The target is a gamma-butyrobetaine hydroxylase-like N-terminal domain-containing protein from unclassified Chloroflexota.

Target sequence: MEPEEIEVDRPKAEIRIKWNDGHAGYTELSTLRWNCPCAACKGEMGQPGRLAFINRLNPEETRLSRLEAVGLYALKPVWEDGHETGLYTYEHLRDLCQCEECMAAKPGKFKNRRLVG

Starting antibody Fv, numbered sequentially along each chain: VH: QVQLVQSGGGVVQPRRSLRLSCAASGFTFSNYTMHWVRQAPGKGLEWVAVIQPLGNIKYYADSVKGRFTVSRDNSKNTLYLQMNSLRAEDTSVYYCARGPEGGSGSGADYGVMGTWGQGTLVTVSS VL: QPVLTQPPSASGSPGQRVTISCSGSSSNSGVISFNWYQQLPGTAPKLLIYSDNKRHSGVPDRFSGSKSGTSASLAISGLQSEDEAVYYCAAVFKSNGDEVVFGGGTKLTVL

Computed backbone of the complex, before any changes:
């Protein structure tokens, strides 16, 4: 399953993806940042990362400077705060879809959504 | 040698369509971000569109969004600009330009356009 | 939308130093990088300066670039008649790093 078309909607603060299976969905930029998979943010080897110790992101941490494709398997957000170490696989991005259909299929998935501001 | 050779320009009536082509040689086309830039007669440069190496990430200037589509065929080393619903203000010389390697990923080379095509004139006239 | 403002014209005599300014709008997002292009009459633009102050291959060292905040400057020392051209600054802003913004261009006349 691969993205066919990817759009950054800065007014809505979302990335929008049309997938090759016909699904069209979106992920909020704040959700994307709160789920950054890099070692510094998420942690590794059973050790928590930075995001476990905070309850609020700064606005510039959730504003996207640009979005890059990495190989054939992932996207790399480059954030306005300079953070660019998170590689989101296409499988991970699909799991983060927040459209009504996807949220209904995964109740509670975003229960720990965090604040910005 | 790195080369971009453009084709597909001409005179068209308003509300018609035209497709520009930009044939690349002398480098691994599929590794590079590509741009379209236009210049109205006697005016300055206006950025139009960018497409990343895989072709699935694209951005457009507001002036052309919804009307123009950038695409690439990496098997043919060719960049395209499909221009629909043309208006008189779209009259310009259109340049293709090679951006940085990768999806603009190194930061130091953001937005750099090191190699340009020769330009293709599009005239929209009734 | 970010805007880059350049003076519409500049002039100098052979051997002199000329500076062309490029000012960003009052946007608070900052500029990732400035690039400068030279366009001779009837030709495609050519890259002169990238990453604020780095010369492209083959560009003489009498061309130099600098950045201060959201502004940039192109300096041409030892001015020669062949430098008569239109000079464009371009910038990539942090608020939208995938788009390129061009200045309006500065027509340099060598007297």
């Amino acid at each position: 399953m691969e993205p066919e078309e990817i759009e950054v909607d800065r007014p809505k603060a979302e990335i929008r993806i049309k997938w090759n299976d016909g699904h069209a969905g979106y992920t909020e930029l704040s959700t994307l940042r709160w789920n950054c998979p890099c070692a510094a943010c998420k942690g590794e080897m059973g050790q928590p990362g930075r995001l476990a110790f905070i309850n609020r992101l700064n606005p510039e941490e959730t504003r996207l400077s640009r979005l890059e494709a990495v190989g054939l398997y992932a996207l790399k957000p480059v954030w306005e705060d300079g953070h660019e170490t998170g590689l989101y696989t296409y499988e991970h991005l699909r799991d983060l879809c927040q459209c009504e259909e996807c949220m209904a299929a995964k109740p509670g998935k975003f229960k720990n959504r965090r604040l910005v501001g | 040698q790195v080369q971009l050779v453009q084709s597909g320009g001409g005179v068209v009536q308003p509300r018609r369509s035209l497709r520009l082509s930009c044939a690349a040689s002398g480098f691994t086309f599929s590794n590079y971000t590509m741009h379209w830039v236009r210049q109205a007669p006697g005016k300055g440069l206006e950025w139009v569109a960018v497409i990343q190496p895989l072709g699935n990430i694209k951005y457009y200037a507001d002036s052309v969004k919804g009307r123009f589509t950038v695409s690439r065929d990496n098997s043919k080393n060719t960049l395209y600009l499909q221009m629909n619903s043309l208006r008189a203000e779209d009259t310009s010389v259109y340049y293709c330009a090679r951006g940085p390697e990768g999806g603009s990923g190194s930061g130091a080379d953001y937005g750099v356009m090191g190699t340009w095509g020769q330009g293709t004139l599009v005239t929209v006239s009734s | 939308q970010p805007v880059l403002t350049q003076p519409p014209s500049a002039s100098g005599s052979p051997g002199q130093r000329v500076t062309i300014s490029c000012s960003g709008s009052s946007s608070n997002s900052g500029v990732i990088s400035f690039n400068w292009y030279q366009q001779l009459p009837g030709t495609a633009p050519k890259l002169l300066i990238y990453s604020d102050n780095k010369r492209h291959s083959g560009v003489p060292d009498r061309f130099s670039g600098s950045k201060s905040g959201t502004s940039a400057s192109l300096a041409i020392s030892g001015l020669q008649s062949e430098d008569e051209a239109v000079y464009y600054c371009a910038a990539v802003f942090k608020s939208n790093g995938d788009e390129v913004v061009f200045g309006g261009g500065t027509k340099l006349t060598v007297l």

The structures and binding effects described here, however plausible, are computed and have not been measured.

## Step 1: H:G103Y

This replacement puts tyrosine at H:Gly103 in CDR-H3, which only grazes the target's Glu68 (H: and L: mark the heavy and light chains, and target residues have no prefix). Predicted affinity falls sharply from that of the starting design. The variant has no reliable bound pose, so we can only infer that the ring crowds the loop or restricts its backbone.

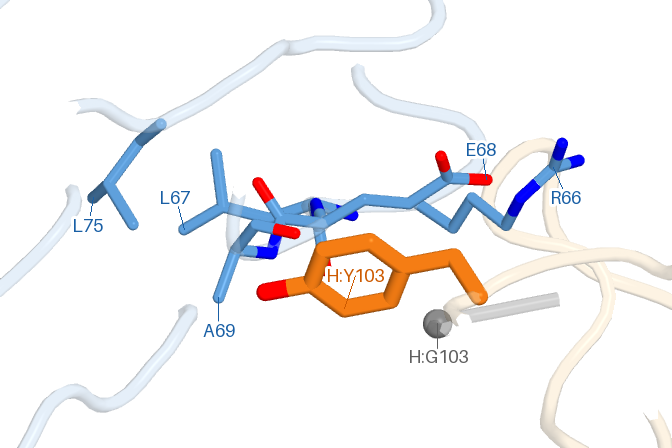
H:G103Y is laid onto the earlier pose, with the old residue gray, the new one orange, and target residues including Arg66, Glu68 and Ala69 blue. Here and below, any dashes link polar atoms that lie close in one sampled model; the text follows the consensus of the predictions, so the two can differ.

## Step 2: H:S104F and H:Y110F

H:Ser104 and H:Tyr110 both rest against Arg66, and the tyrosine also hydrogen-bonds to it. Making both phenylalanine is predicted to be very damaging. The model cannot place this variant with confidence. Losing two hydroxyls beside an arginine may matter, as may the extra bulk at H:104.

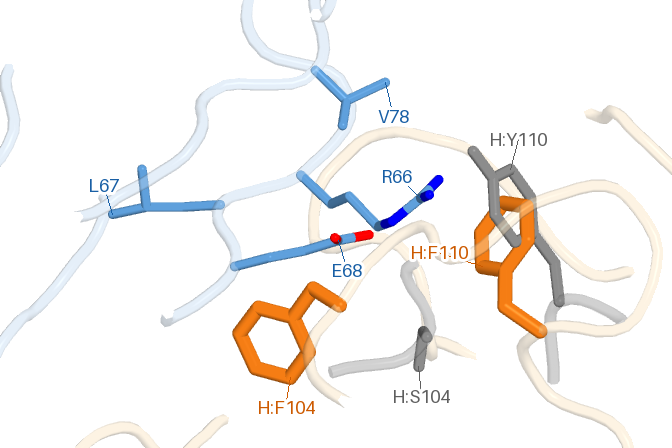
H:S104F and H:Y110F are overlaid on the earlier pose near Arg66, Glu68 and Val78.

## Step 3: H:Q52I and H:N56V

In CDR-H2, H:Gln52 hydrogen-bonds to the backbone of Leu67 and Ala69, while H:Asn56 pairs backbone to backbone with Ile6. Branched hydrophobic residues at both positions bring a large predicted loss. No dependable pose emerges. Isoleucine cannot make glutamine's side-chain hydrogen bonds, a plausible cause, though the valine may contribute.

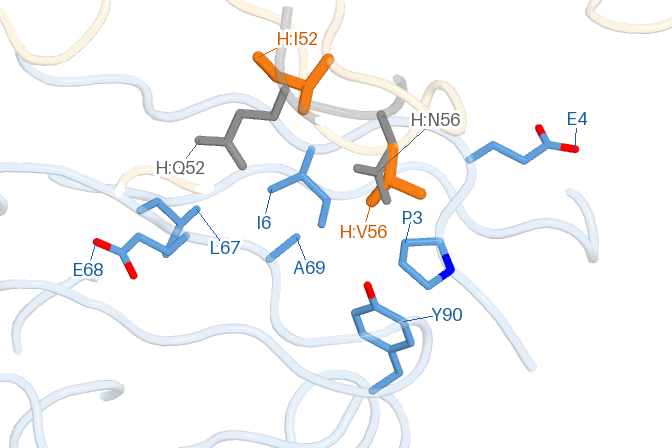
H:Q52I and H:N56V appear with Ile6, Leu67, Ala69 and nearby target residues.

## Step 4: H:G103L and H:S104R

H:Gly103, which brushes Glu68, becomes leucine, and H:Ser104, which lies against Arg66, becomes arginine. The pair is predicted to impair binding, and the bound arrangement is uncertain. The new positive charge may repel Arg66, or H:103 may again be a poor place for a bulky residue.

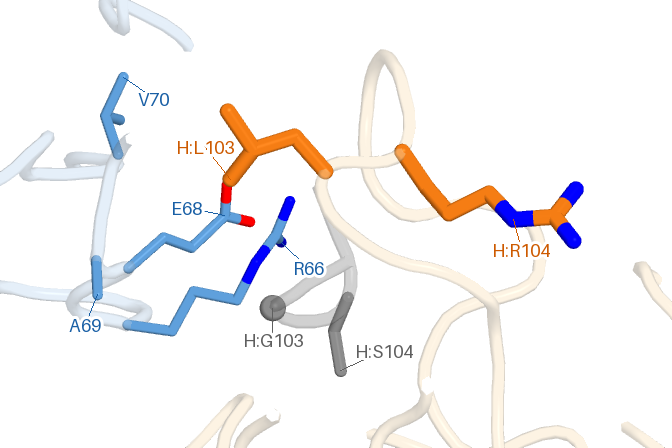
H:G103L and H:S104R are superimposed on the earlier pose beside Arg66, Glu68, Ala69 and Val70.

## Step 5: L:D98N

L:Asp98 in CDR-L3 forms a salt bridge with Arg10 and leans on Arg66. With asparagine here, the antibody is much less likely to bind, by the model, and the starting design remains the best design so far. There is no trustworthy pose to inspect. Because asparagine keeps the shape but drops the charge, this arginine-rich patch probably needs an acidic partner.

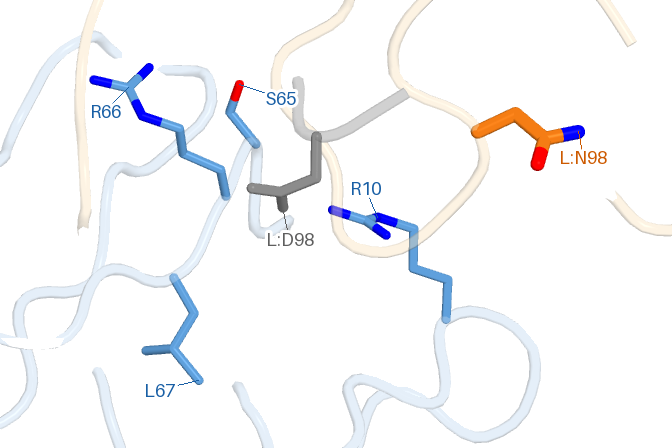
L:D98N is laid onto the earlier pose near Arg10, Ser65, Arg66 and Leu67.

## Step 6: L:G97L

Leucine replaces L:Gly97, whose backbone hydrogen-bonds to that of Ser65. Predicted affinity rises, and this becomes the best design so far.

L:Leu97 keeps the backbone bond and adds packing against Ser65 and Arg66, probably helping by covering a part of the strand that glycine cannot reach. Its neighbors adjust too: L:Asp98 moves its salt bridge from Arg10 to Arg66, and the hydrogen bonds from H:Tyr110 to Arg66 and from L:Asn96 to Arg10 disappear.

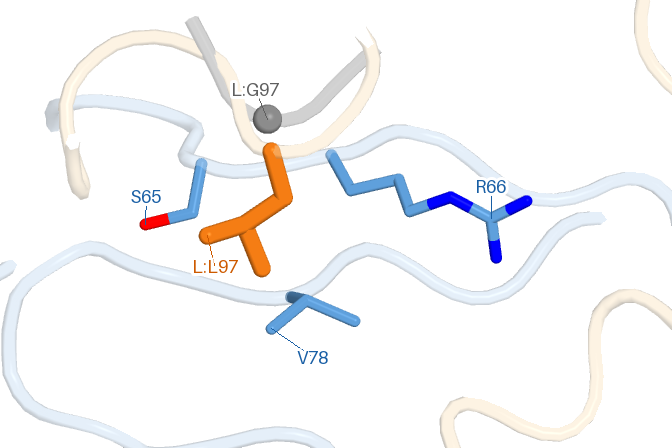
L:G97L is shown with Ser65, Arg66 and Val78.

## Step 7: H:N56A and L:N96D

H:Asn56, now only skimming Ile6 and Ala69, becomes alanine, while L:Asn96, resting on Arg10, becomes aspartate. The result is a predicted loss relative to the step 6 design.

H:Ala56 packs against Ile6 and bonds to its backbone, and L:Asp96 gains a salt bridge with Arg10, although H:Leu54 loses its packing on Ala69. These mostly attractive contacts do not readily explain the result. An added salt bridge is no guarantee of a better design.

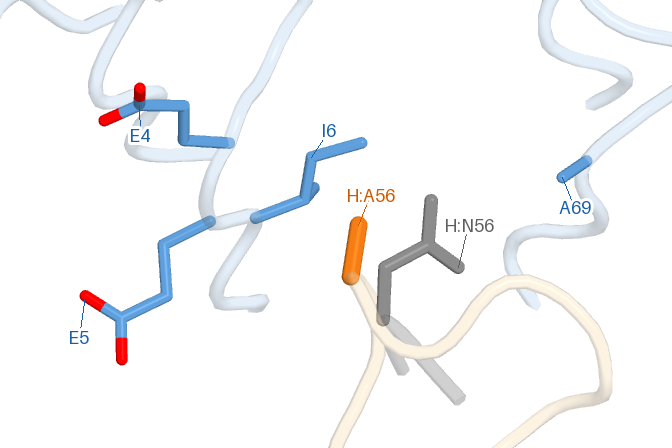
H:N56A is drawn beside Glu4, Glu5, Ile6 and Ala69.

## Step 8: H:S104E and L:N96Y

Glutamate replaces H:Ser104, now in faint contact with Lys76, and tyrosine replaces L:Asn96 against Arg10. Together they are predicted to impair binding severely. The model finds no convincing complex. The ring may be too large beside Arg10, or the acid ill suited to its loop, but the two effects cannot be separated.

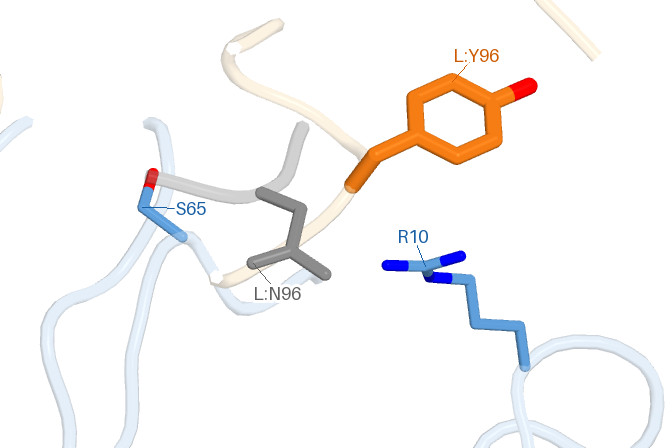
L:N96Y appears with Arg10 and Ser65.

## Step 9: L:K94W and L:S95A

L:Lys94 lies against Glu80 and hydrogen-bonds through its backbone to Ser65, while the backbone of L:Ser95 bonds to Arg10. With tryptophan and alanine in their places, predicted affinity falls steeply, and the pose is unresolved. Both could in principle keep those backbone bonds, so tryptophan's bulk or an altered loop shape may be responsible.

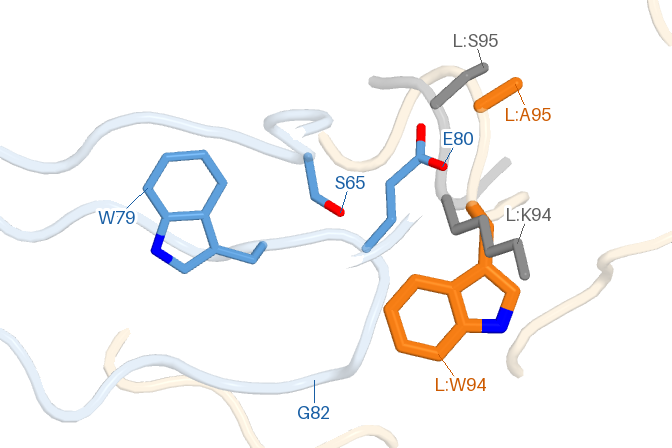
L:K94W and L:S95A are shown with Ser65, Trp79, Glu80 and Gly82.

## Step 10: H:G55L and H:M113L

Leucine replaces both H:Gly55 in CDR-H2 and H:Met113 in CDR-H3, neither of which touches the target consistently. The predicted gain is large, and both join L:G97L in the best design so far.

H:Leu55 settles against Ile6, Ala69 and Tyr90, a hydrophobic patch well suited to an aliphatic side chain. H:Lys58 gains a salt bridge with Glu5 and backbone-to-backbone hydrogen bonds with Ile6 and Val8, while H:Ile57 loses its packing on Ala69. H:Leu113 makes no steady contact, so H:Leu55 is the likelier source of the gain, though this step does not isolate it.

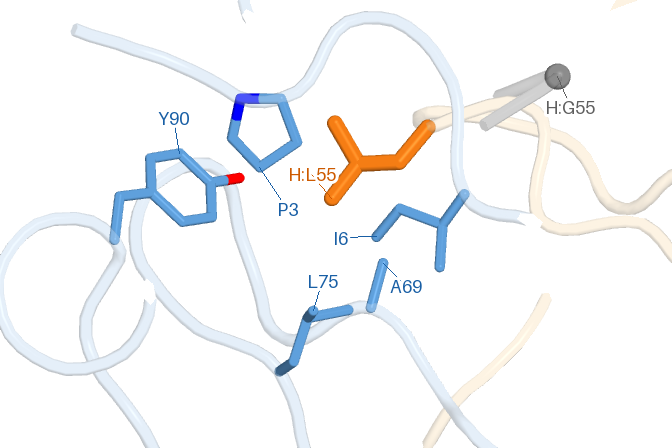
H:G55L is shown with the old binder laid onto the new pose, among Pro3, Ile6, Ala69, Leu75 and Tyr90.

## Step 11: L:K94N and L:D98E

L:Lys94 hydrogen-bonds to Ser65 and the Glu80 backbone and also rests on Glu80, while L:Asp98 forms a salt bridge with Arg66. Asparagine and glutamate, respectively, leave predicted affinity about unchanged, and neither is carried forward.

L:Asn94 keeps both hydrogen bonds and trades the Glu80 packing for a further bond to Ser65. L:Glu98 retains the salt bridge and packing with Arg66. Preserving the polar pairings probably explains the tolerance.

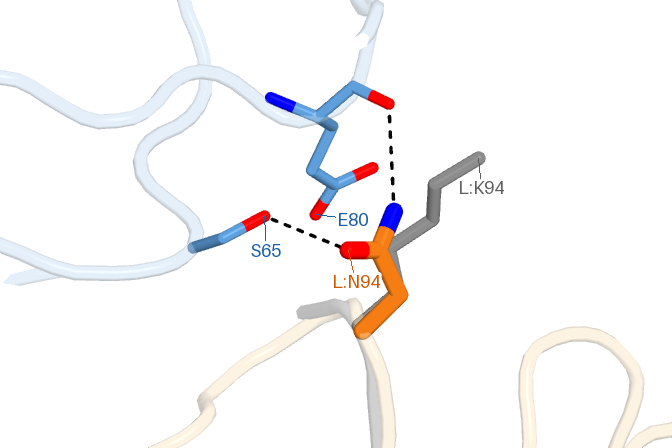
L:K94N is drawn with Ser65 and Glu80.

## Step 12: H:G103Y and H:D109Y

Tyrosines replace H:Gly103, which just reaches Arg66 and Glu68, and H:Asp109, which has no lasting target contact. This variant is less likely to bind, by the model, than the step 10 design. H:Tyr103 packs against Ala69, while H:Tyr109 finds no steady partner. The contacts do not explain the loss, which may come from a change in the loop's preferred shape.

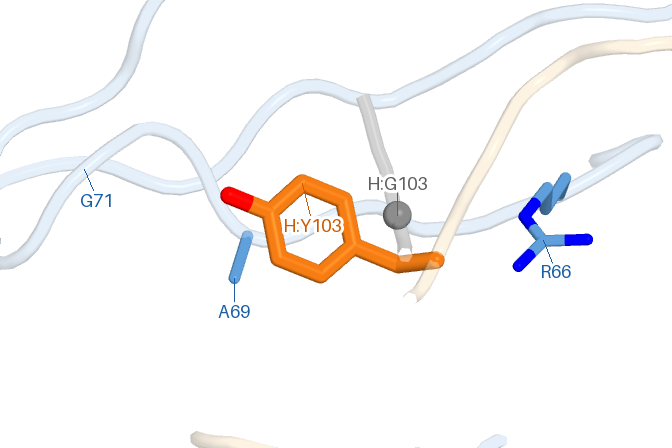
H:G103Y appears beside Arg66, Ala69 and Gly71.

## Step 13: H:I57P and L:K94T

H:Ile57, nestled against Ile6, Leu67 and Glu68, becomes proline, and L:Lys94, the partner of Ser65 and Glu80, becomes threonine. The combination is predicted to be highly damaging, and no binding mode is clear. Proline may distort the stretch of CDR-H2 that pairs with the target's strand, although threonine could also disturb CDR-L3.

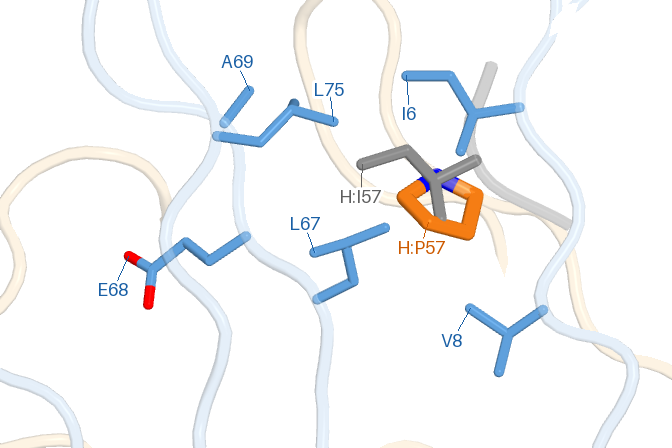
H:I57P is shown among target residues including Ile6, Val8, Leu67 and Glu68.

## Step 14: H:L54I and H:G99D

Isoleucine replaces H:Leu54, which sits on Ala69, and aspartate replaces H:Gly99, a CDR-H3 residue without steady target contact. The pair is predicted to improve binding, and both enter the best design so far.

H:Ile54 still sits on Ala69, H:Asp99 has no consistent partner on the target, and H:Leu55 now also reaches Pro3. Either replacement might subtly reposition the loops to seat that leucine better, but neither can take the credit alone.

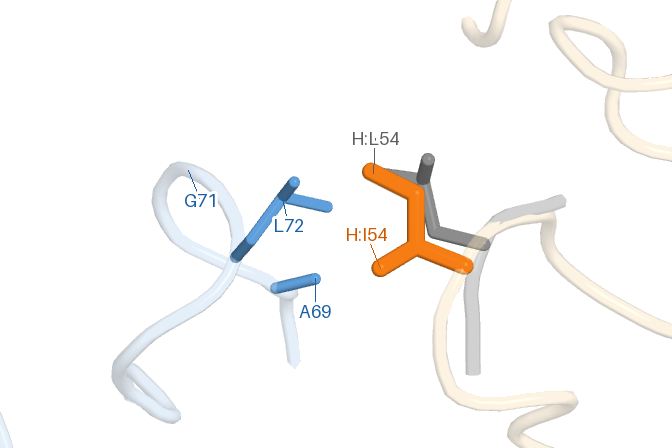
H:L54I is drawn with Ala69, Gly71 and Leu72.

## Step 15: H:I54L and H:L55A

H:Ile54, on Ala69, returns to leucine, and H:Leu55, against Pro3, Ile6, Ala69 and Tyr90, shrinks to alanine. A large predicted loss follows.

H:Leu54 keeps its contact and H:Ile57 regains Ala69, but H:Ala55 only skims the hydrophobic patch. Since H:Leu54 serves well in the step 10 design, the shortened side chain at H:55 is probably the main cause.

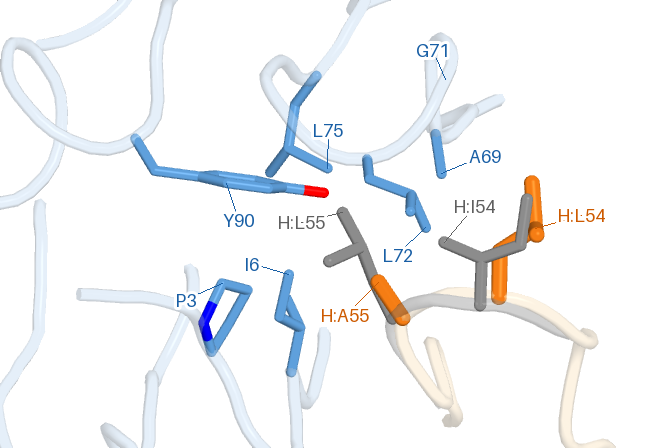
H:I54L and H:L55A appear with target residues including Pro3, Ile6, Ala69 and Tyr90.

## Step 16: L:K94L and L:D98Q

Leucine replaces L:Lys94 beside Ser65 and Glu80, and glutamine replaces L:Asp98, the salt-bridge partner of Arg66. Predicted affinity falls below that of the step 14 design.

L:Leu94 keeps the backbone bond to Ser65 but lets go of Glu80. L:Gln98 still rests on Arg66 but cannot form a salt bridge. The contrast with step 11 suggests that polar chemistry matters at one or both positions.

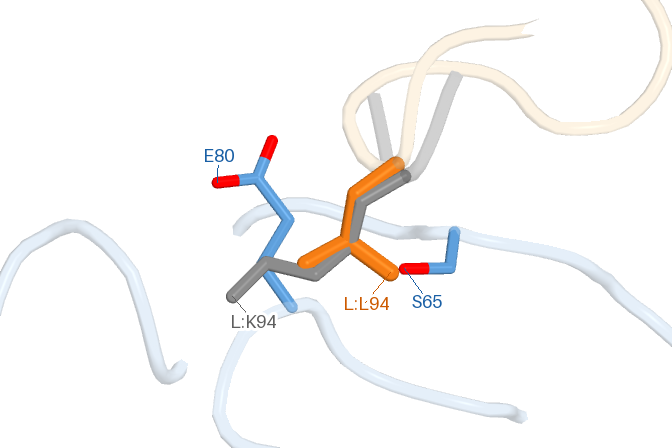
L:K94L is shown beside Ser65 and Glu80.

## Step 17: L:K94A and L:N96E

L:Lys94, contacting Ser65 and Glu80, becomes alanine. L:Asn96, which lies against Arg10 and again hydrogen-bonds to it, becomes glutamate. These replacements are predicted to impair binding greatly.

L:Ala94 retains only the backbone bond to Ser65. L:Glu96 touches Arg10 without a hydrogen bond or salt bridge, and H:Tyr59 gains packing on Arg10. The lost polar contacts probably outweigh that addition, since opposite charges need suitable geometry to pair.

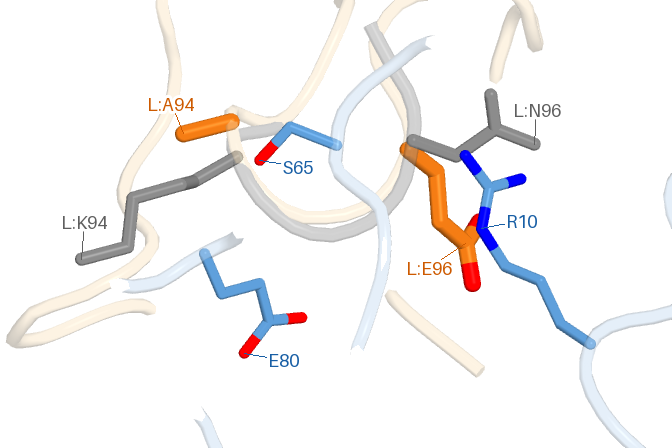
L:K94A and L:N96E are drawn with Arg10, Ser65 and Glu80.

## The resulting design

The best design overall comes from step 14. It carries H:L54I, H:G55L, H:G99D, H:M113L and L:G97L, has a confidently modelled interface, and is predicted to bind far better than the starting antibody.

Final sequence: VH: QVQLVQSGGGVVQPRRSLRLSCAASGFTFSNYTMHWVRQAPGKGLEWVAVIQPILNIKYYADSVKGRFTVSRDNSKNTLYLQMNSLRAEDTSVYYCARDPEGGSGSGADYGVLGTWGQGTLVTVSS VL: QPVLTQPPSASGSPGQRVTISCSGSSSNSGVISFNWYQQLPGTAPKLLIYSDNKRHSGVPDRFSGSKSGTSASLAISGLQSEDEAVYYCAAVFKSNLDEVVFGGGTKLTVL

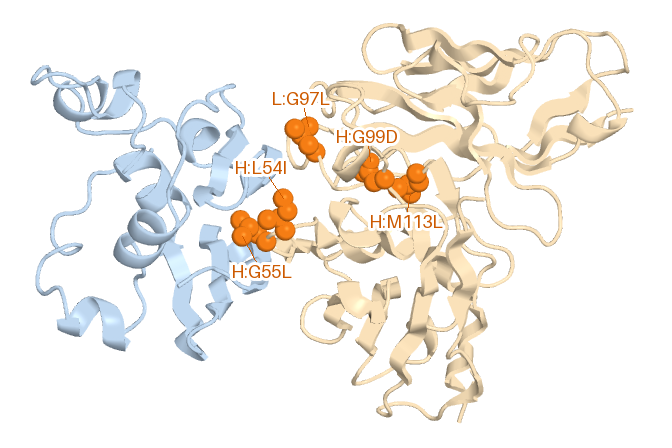
The final complex shows the target in pale blue and the binder in pale orange, with side chains that differ from the start as orange spheres.

## What this target wants from a binder

The predictions favor a grip built on CDR-H2 and CDR-L3. In CDR-H2, they favor a leucine-sized hydrophobic side chain at H:55 against Pro3, Ile6, Ala69 and Tyr90, with aliphatic residues at H:54 and H:57. Around these, H:Asn56 and H:Lys58 pair with the backbone of the Ile6 strand, H:Lys58 meets the charge of Glu5, and H:Gln52 hydrogen-bonds to the Leu67 backbone.

In CDR-L3, they favor leucine at L:97 over Ser65 and Arg66, an acid at L:98 for Arg66, and asparagine at L:96 beside Arg10. At L:94 they prefer lysine or asparagine, which can hydrogen-bond to the Glu80 backbone.

The model argues against neutralizing L:98 or putting tyrosine at H:103. Less certainly, because the replacements come in pairs, it also disfavors shrinking H:55, enlarging H:104, placing proline at H:57, or making H:52 or L:94 nonpolar. Leucine in place of a glycine features in the predicted gains at H:55 and L:97, but in a loss at H:103, so the value of added bulk depends on where it goes.